Mutating a minibinder against a Streptomyces DsbA family protein

The target is a DsbA family protein from Streptomyces, or possibly one domain of it. The site is a mostly helical surface where exposed leucine and isoleucine side chains lie among charged residues, most of them acidic.

Target sequence: MSDSTPDSPARPVVLDVWCELQCPDCHSALDDVRALRARYGDRLELRLRHFPLEKHKHAYAAAQAAEEAFEQGQGWPYVEAVLARTEELGAQGEPLLLEIAGELGLDAEEFDTALIDGRHLLIVDADQAEGKAIGVTGTPTYVIDGERLDGGKSQDGLRERIEEIADRLLG

Starting minibinder, 76 residues: QSLSSREVEEAFEKRLARLVNRKEFLELNEAQIERQVKYFIEQFLERNGLSLSEEQFKALLKRAKKAFREAQRAHQ

A model of the two together, with the target as the first chain:
Amino acid sequence: MSDSTPDSPARPVVLDVWCELQCPDCHSALDDVRALRARYGDRLELRLRHFPLEKHKHAYAAAQAAEEAFEQGQGWPYVEAVLARTEELGAQGEPLLLEIAGELGLDAEEFDTALIDGRHLLIVDADQAEGKAIGVTGTPTYVIDGERLDGGKSQDGLRERIEEIADRLLG
Amino acid sequence: QSLSSREVEEAFEKRLARLVNRKEFLELNEAQIERQVKYFIEQFLERNGLSLSEEQFKALLKRAKKAFREAQRAHQ
Repeated sequence: MSDSTPDSPARPVVLDVWCELQCPDCHSALDDVRALRARYGDRLELRLRHFPLEKHKHAYAAAQAAEEAFEQGQGWPYVEAVLARTEELGAQGEPLLLEIAGELGLDAEEFDTALIDGRHLLIVDADQAEGKAIGVTGTPTYVIDGERLDGGKSQDGLRERIEEIADRLLG
Repeated sequence: QSLSSREVEEAFEKRLARLVNRKEFLELNEAQIERQVKYFIEQFLERNGLSLSEEQFKALLKRAKKAFREAQRAHQ
């Protein structure tokens, strides 16, 4: 009979963030995300989950761009840079996505190839379908320990609730 | 299949070959293959300023889907 030992690695708390890169509310959510990562460090695993909104013309392209940036090792810096420029993204589309990739020193030719090929299309489709199945209707939406927390413009106490759940799970 | 020039045709085939050989795509079902291929074709045409008739699009779609299935069989 085998036992778990006290020195087994603790599993991180997973925080899923259902997000859409033309959404200004997702940009505002980054402050909470940064604070949570500072508090919990490696004990919190933040995962970007895509939820392209039909009203946003460039949402699918931006989601795929984020996935390519993650593949190239600069996912969160890319997501933050795109979210800081949501009005420009709405007006310019893919040229802005490529410009930001270049500003971050990403492999621009491979980045452009990924967007043309639709390399990450099915990952984005799968995230959207999963989000709909669990009741996501807007962005940002957080999921932690199976609890869905809507993070729209007026969600007071959201970070505190996430912290309560994380603290319970980490013990 | 009627792409407008030899250079465009060669670019299409090169990109298609890279796409169908991604490991993540070796077990796609037919609906996923169709979704992926339609998206790729549409993006390629838009980037190159091309338009195809419905018949030409269907022929290109059939060709690209065949390339996917061939790549999948080669890895069985």

All structures and binding outcomes here are computed, and none has been checked by experiment. Each candidate is made from the baseline, meaning the best design so far, and compared with it. Mutations are always in the binder, and target residues are marked as such.

Is the Y39Q candidate a stronger or weaker binder than the starting design?

Prediction: Weaker. In helix 2, Y39 hydrogen-bonds to target Q64 and rests against target Q64, G118 and L121. Glutamine keeps only the contact with target L121. It probably lacks the reach and broad face that let tyrosine bond and pack at once.

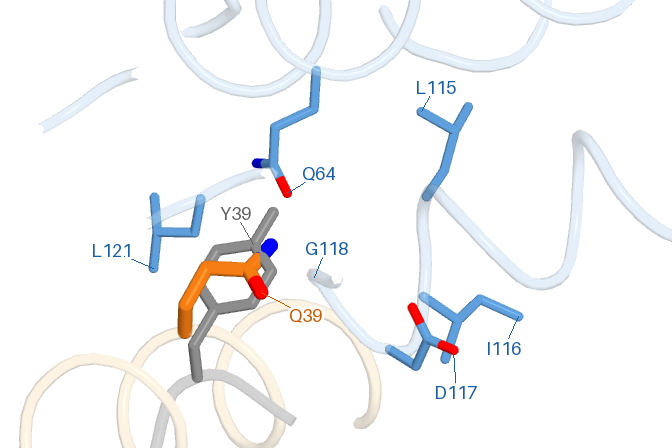
Y39Q near target Q64, G118 and L121, with the old side chain in gray, the new one in orange and target residues in blue. Only one of the repeated predictions is pictured each time, with dashes for its possible hydrogen bonds; a bond that most other predictions lack is treated as absent in the text.

Does the R22V candidate hold on to the target more tightly?

Prediction: Seemingly not; its grip stays similar. Loop residue R22 lies against target R119, bringing like charges together, whereas valine makes no lasting contact. Relief from repulsion may offset the lost packing. The baseline stays.

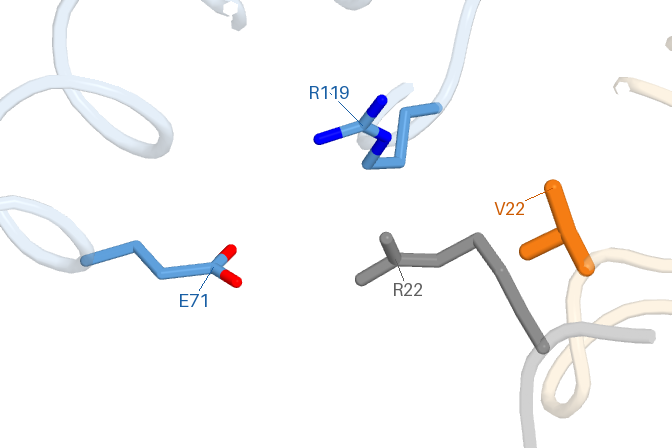
R22V beside target E71 and R119.

Would a candidate with L19V, Y39L, Q43W and R47L bind less well than the baseline?

Prediction: Yes, far less well. The binder shifts on the target. In helix 1, V19 touches target I116 as well as D117. In helix 2, W43 spreads beyond target I116 onto E94, P95, L98 and L115, and hydrogen-bonds to target D112. However, L47 gives up arginine's salt bridges to target E94 and D112, and L39 trades tyrosine's contacts for target A61. Binder Q36 also loses its bond to the backbone of target D117. The added packing apparently cannot replace these polar links, though no single mutation can be blamed.

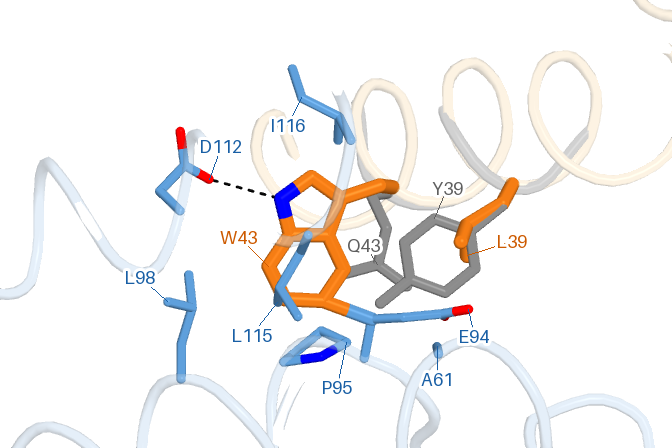
Q43W and Y39L near target A61, E94, D112 and I116, with the old binder laid onto the new pose.

Do L19K, R35V, Q43Y and R47Y together favor binding or disfavor it?

Prediction: They strongly disfavor it. The candidate has no reliable placement, so its contacts are unknown. In the baseline, L19 touches target D117 and Q43 touches target I116, while helix 2 arginines R35 and R47 pair with target D125 and with target E94 and D112, respectively. Removing both positive charges opposite these acids is a plausible cause.

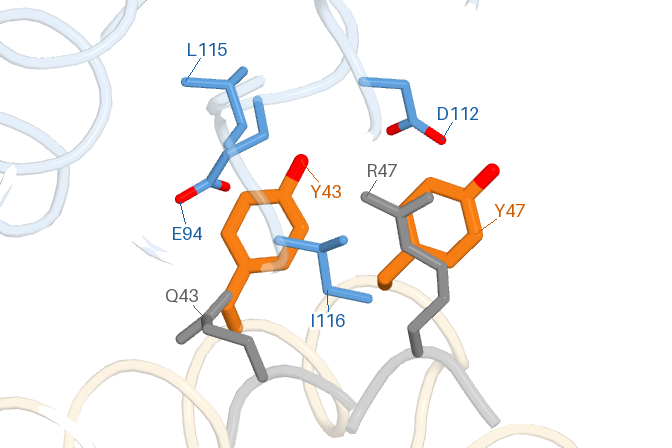
Q43Y and R47Y with target E94, D112 and I116.

Do L19F, Q32L, R35E and Y39L reduce the binder's affinity for the target?

Prediction: Yes, affinity seems to fall sharply. Again the binding arrangement is uncertain. L19F enlarges a side chain beside target D117, and Q32L changes a helix 2 residue that only grazes target L122. Likelier culprits are R35E, which puts an acid where arginine pairs with target D125, and Y39L, which removes the bond to target Q64, but their effects cannot be separated.

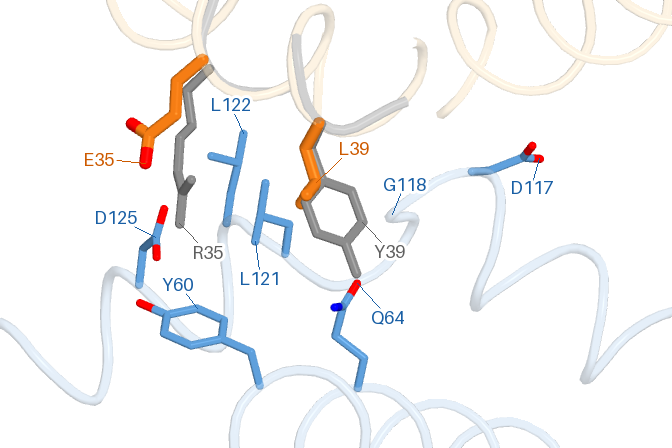
Y39L and R35E near target Q64, L121 and D125, with the candidate laid onto the earlier design's pose.

Is the L28F candidate a stronger or weaker binder than the baseline?

Prediction: Weaker. Either side chain at this loop position rests on target L122. Elsewhere, R22 gains a salt bridge to target D117 and Y39 a bond to the backbone of target L115, while R15 leaves target I116. These contacts do not clearly explain the decline.

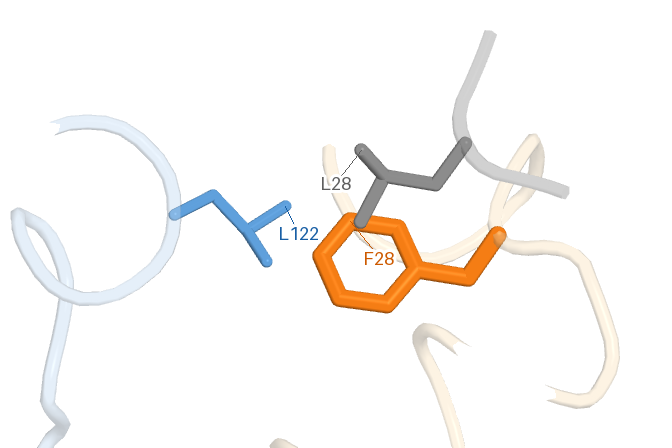
L28F beside target L122.

Does a candidate with R18K, R22E, R35A and Q36Y hold on more tightly?

Prediction: Seemingly not; its grip loosens greatly. No dependable bound structure emerges. In the baseline, R18 in helix 1 only brushes target T113, and R22 meets target R119. R35A removes the side chain that reaches target L121 and D125. Q36Y replaces a helix 2 amide bonded to the backbone of target D117 and G118, a geometry that a bulky ring is unlikely to reproduce. Either loss could contribute.

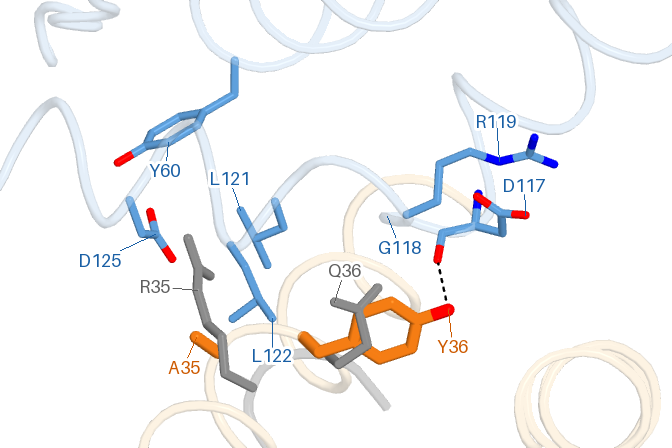
Q36Y and R35A with target D117, G118, L121 and D125.

Would the F25W candidate bind less well than the baseline?

Prediction: No, about as well. Loop residue F25 hardly reaches target R119, and the larger tryptophan settles against it. Aromatic rings can pack well with arginine, but this contact seems to add little. The starting design remains the baseline.

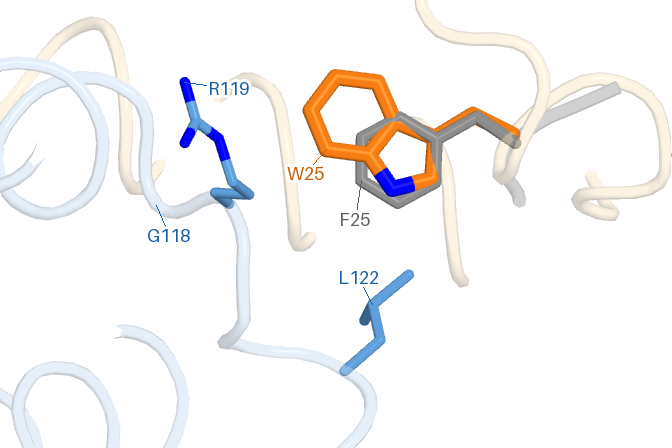
F25W near target G118, R119 and L122.

Does R22Y favor binding or disfavor it?

Prediction: It favors it. Tyrosine keeps the loop against target R119 without the repulsion, and adds packing and a hydrogen bond to target D117. Salt bridges form from R18 to target D117 and from E24 to target R119, and Y39 bonds to the backbone of target L115. Since valine also removes the charge but brings no gain, the benefit probably comes from doing so while preserving contact. This candidate becomes the baseline.

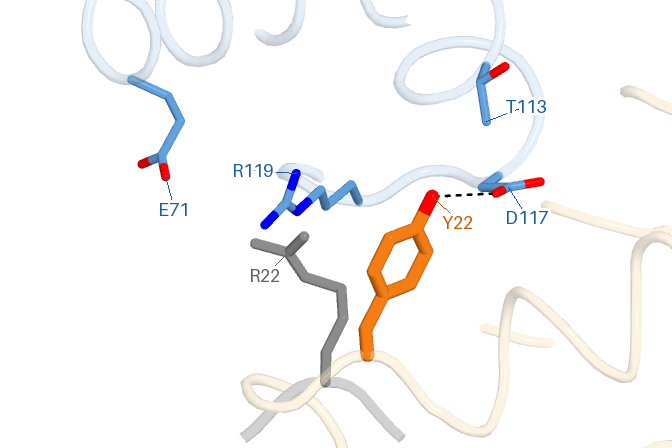
R22Y near target D117 and R119.

Does R15I reduce the binder's affinity for the target?

Prediction: Yes, affinity seems to decrease. In helix 1, R15 lies against target I116, whereas the shorter, branched isoleucine meets target D117. Both R18 and Y22 lose their polar links to that aspartate. Binder Y39 and F40 pick up contact with target I116, apparently too little to compensate.

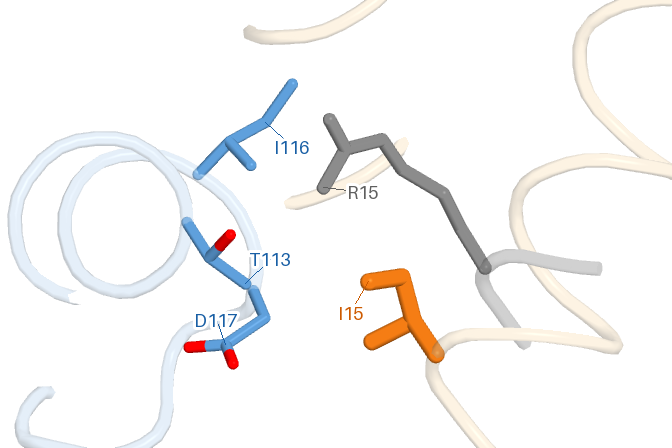
R15I near target T113, I116 and D117.

Is the Q43L candidate a stronger or weaker binder than the baseline?

Prediction: Weaker. Leucine preserves this helix 2 position's contact with target I116 and also touches target E94. A nonpolar group may shield that carboxylate from water without offering it a partner, making the extra contact costly.

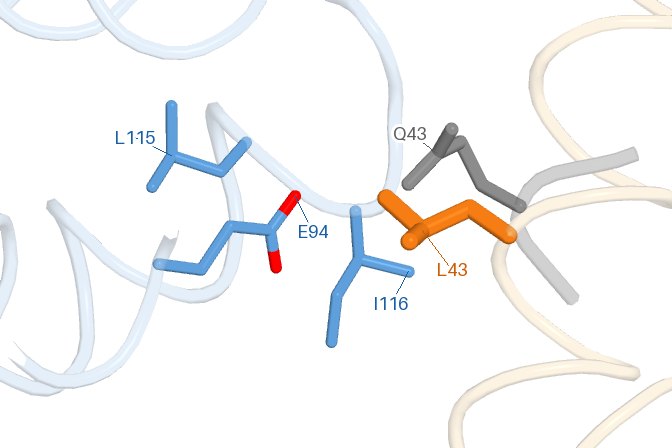
Q43L near target E94, L115 and I116.

Does the R18Y candidate hold on to the target more tightly?

Prediction: Seemingly not; its grip loosens. In this baseline, R18 forms salt bridges with target E110 and D117 and leans on target T113. Tyrosine finds no stable contact, and the bridge from E24 to target R119 disappears, along with packing by R15 and Q32. A positive side chain seems better suited to these acids.

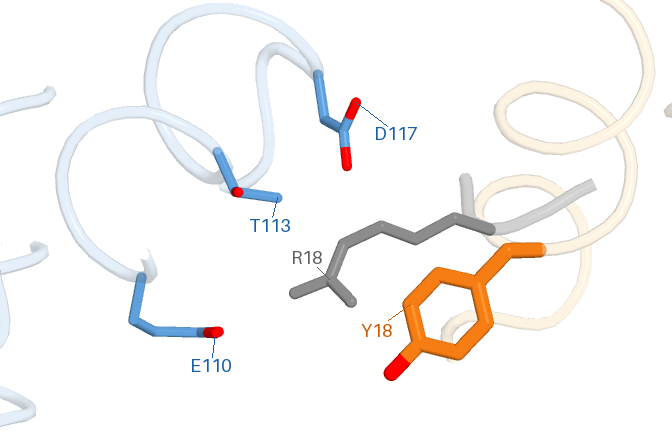
R18Y near target E110, T113 and D117.

Would the R15M candidate bind less well than the baseline?

Prediction: No, about as well. Methionine keeps arginine's contact with target I116 and adds target T113. Binder F40 gains packing, while R18 and Y22 lose some contact with target D117. Set beside isoleucine, this suggests that a long, flexible chain matters more than charge at position 15. The mutation is not carried forward.

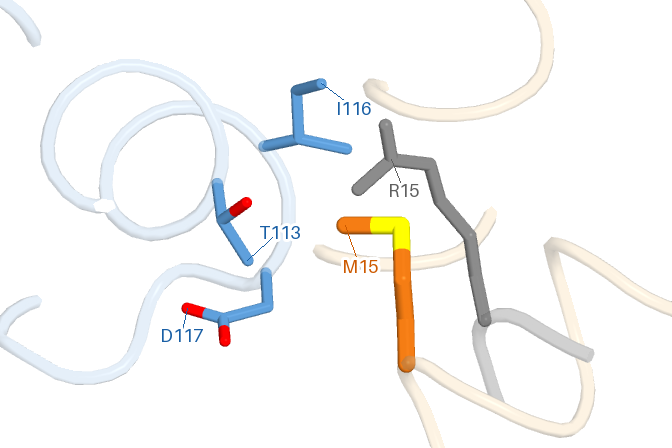
R15M near target T113, I116 and D117.

Do R18K, F25L, Q43K and A67K together favor binding or disfavor it?

Prediction: They favor it. K43 stays against target I116 and adds a salt bridge to target E94, supplying the charge that leucine lacks. K18 keeps the bridge to target E110 but loses target D117 and sits near the like charge of target R119. L25 only skims target R119 and L122, and position 67, in helix 3, makes no steady contact before or after.

Elsewhere, K23 pairs with target E71, L19 meets target R119 and F40 meets target I116, while Y22 releases target D117 and E24 loses its bridge. Q43K is an appealing explanation, but it is not tested alone. All four mutations enter the baseline.

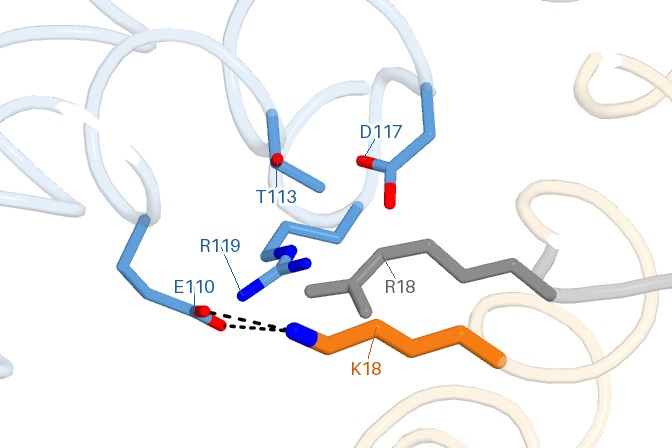
R18K near target E110, D117 and R119.

Do R15Q, Y22K, L28M and R35W reduce the binder's affinity for the target?

Prediction: Yes, affinity seems to drop steeply. Q15 loses arginine's hydrogen bond to target T113 and scarcely reaches target I116. K22 returns a positive charge beside target R119, and M28 leaves target L122. W35 touches target L121 and D125 but cannot form a salt bridge. Binder K23 also loses target E71. Several losses probably add up.

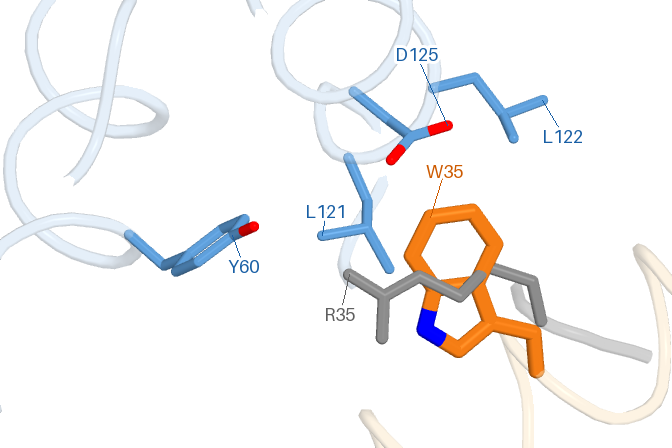
R35W near target L121, L122 and D125.

Is the R15I candidate, made from the updated baseline, a stronger or weaker binder?

Prediction: Weaker. Isoleucine again settles on target D117, giving up arginine's contacts with target T113 and I116. Y22 gains hydrogen bonds to target E71 and R119, but K23 loses its salt bridge and Y39 its packing against target Q64. The same outcome in two backgrounds supports the idea that position 15 needs to reach target I116.

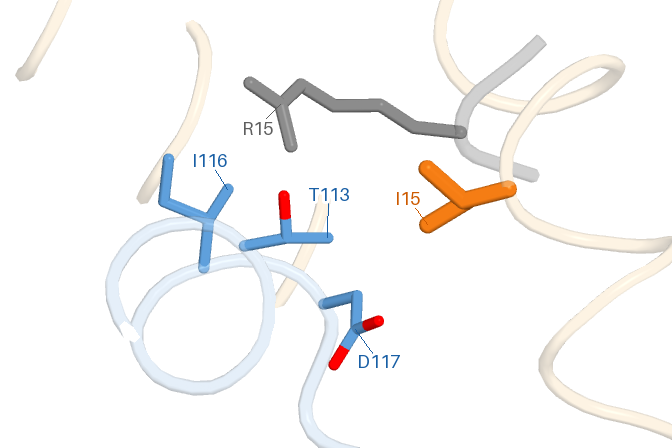
R15I beside target T113, I116 and D117.

The best design carries R18K, R22Y, F25L, Q43K and A67K. It is predicted to bind far better than the starting design, and its interface is modelled with confidence.

Final sequence: QSLSSREVEEAFEKRLAKLVNYKELLELNEAQIERQVKYFIEKFLERNGLSLSEEQFKALLKRAKKKFREAQRAHQ

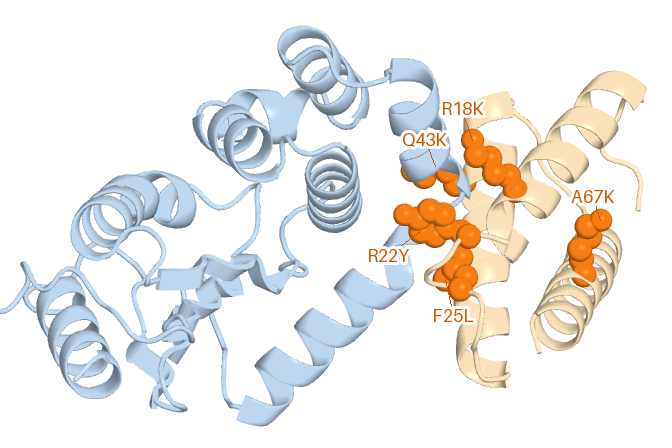
The whole final complex, with the target in pale blue, the binder in pale orange and side chains that differ from the start as orange spheres.

The predictions favor a binder that covers the target's exposed I116, L121 and L122 while pairing with the surrounding acids. Helix 2 carries much of this interface. Its long, positive side chains do both jobs, with R35 reaching target D125, K43 target E94, and R47 target E94 and D112. Q36 offers an amide to the target backbone, Y39 a ring and a hydroxyl to target Q64, and F40 a nonpolar face to target I116. Support for R35, Q36, K43 and R47 rests on contacts and combined mutations, so it is less direct than that for Y39.

In helix 1 and the following loop, the predictions favor a long, flexible residue at 15, a positive one at 18, tyrosine at 22 and leucine over phenylalanine at 28. They argue against isoleucine at 15, leucine at 43, a positive charge at 22 and, more tentatively, trading the helix 2 salt bridges for nonpolar bulk.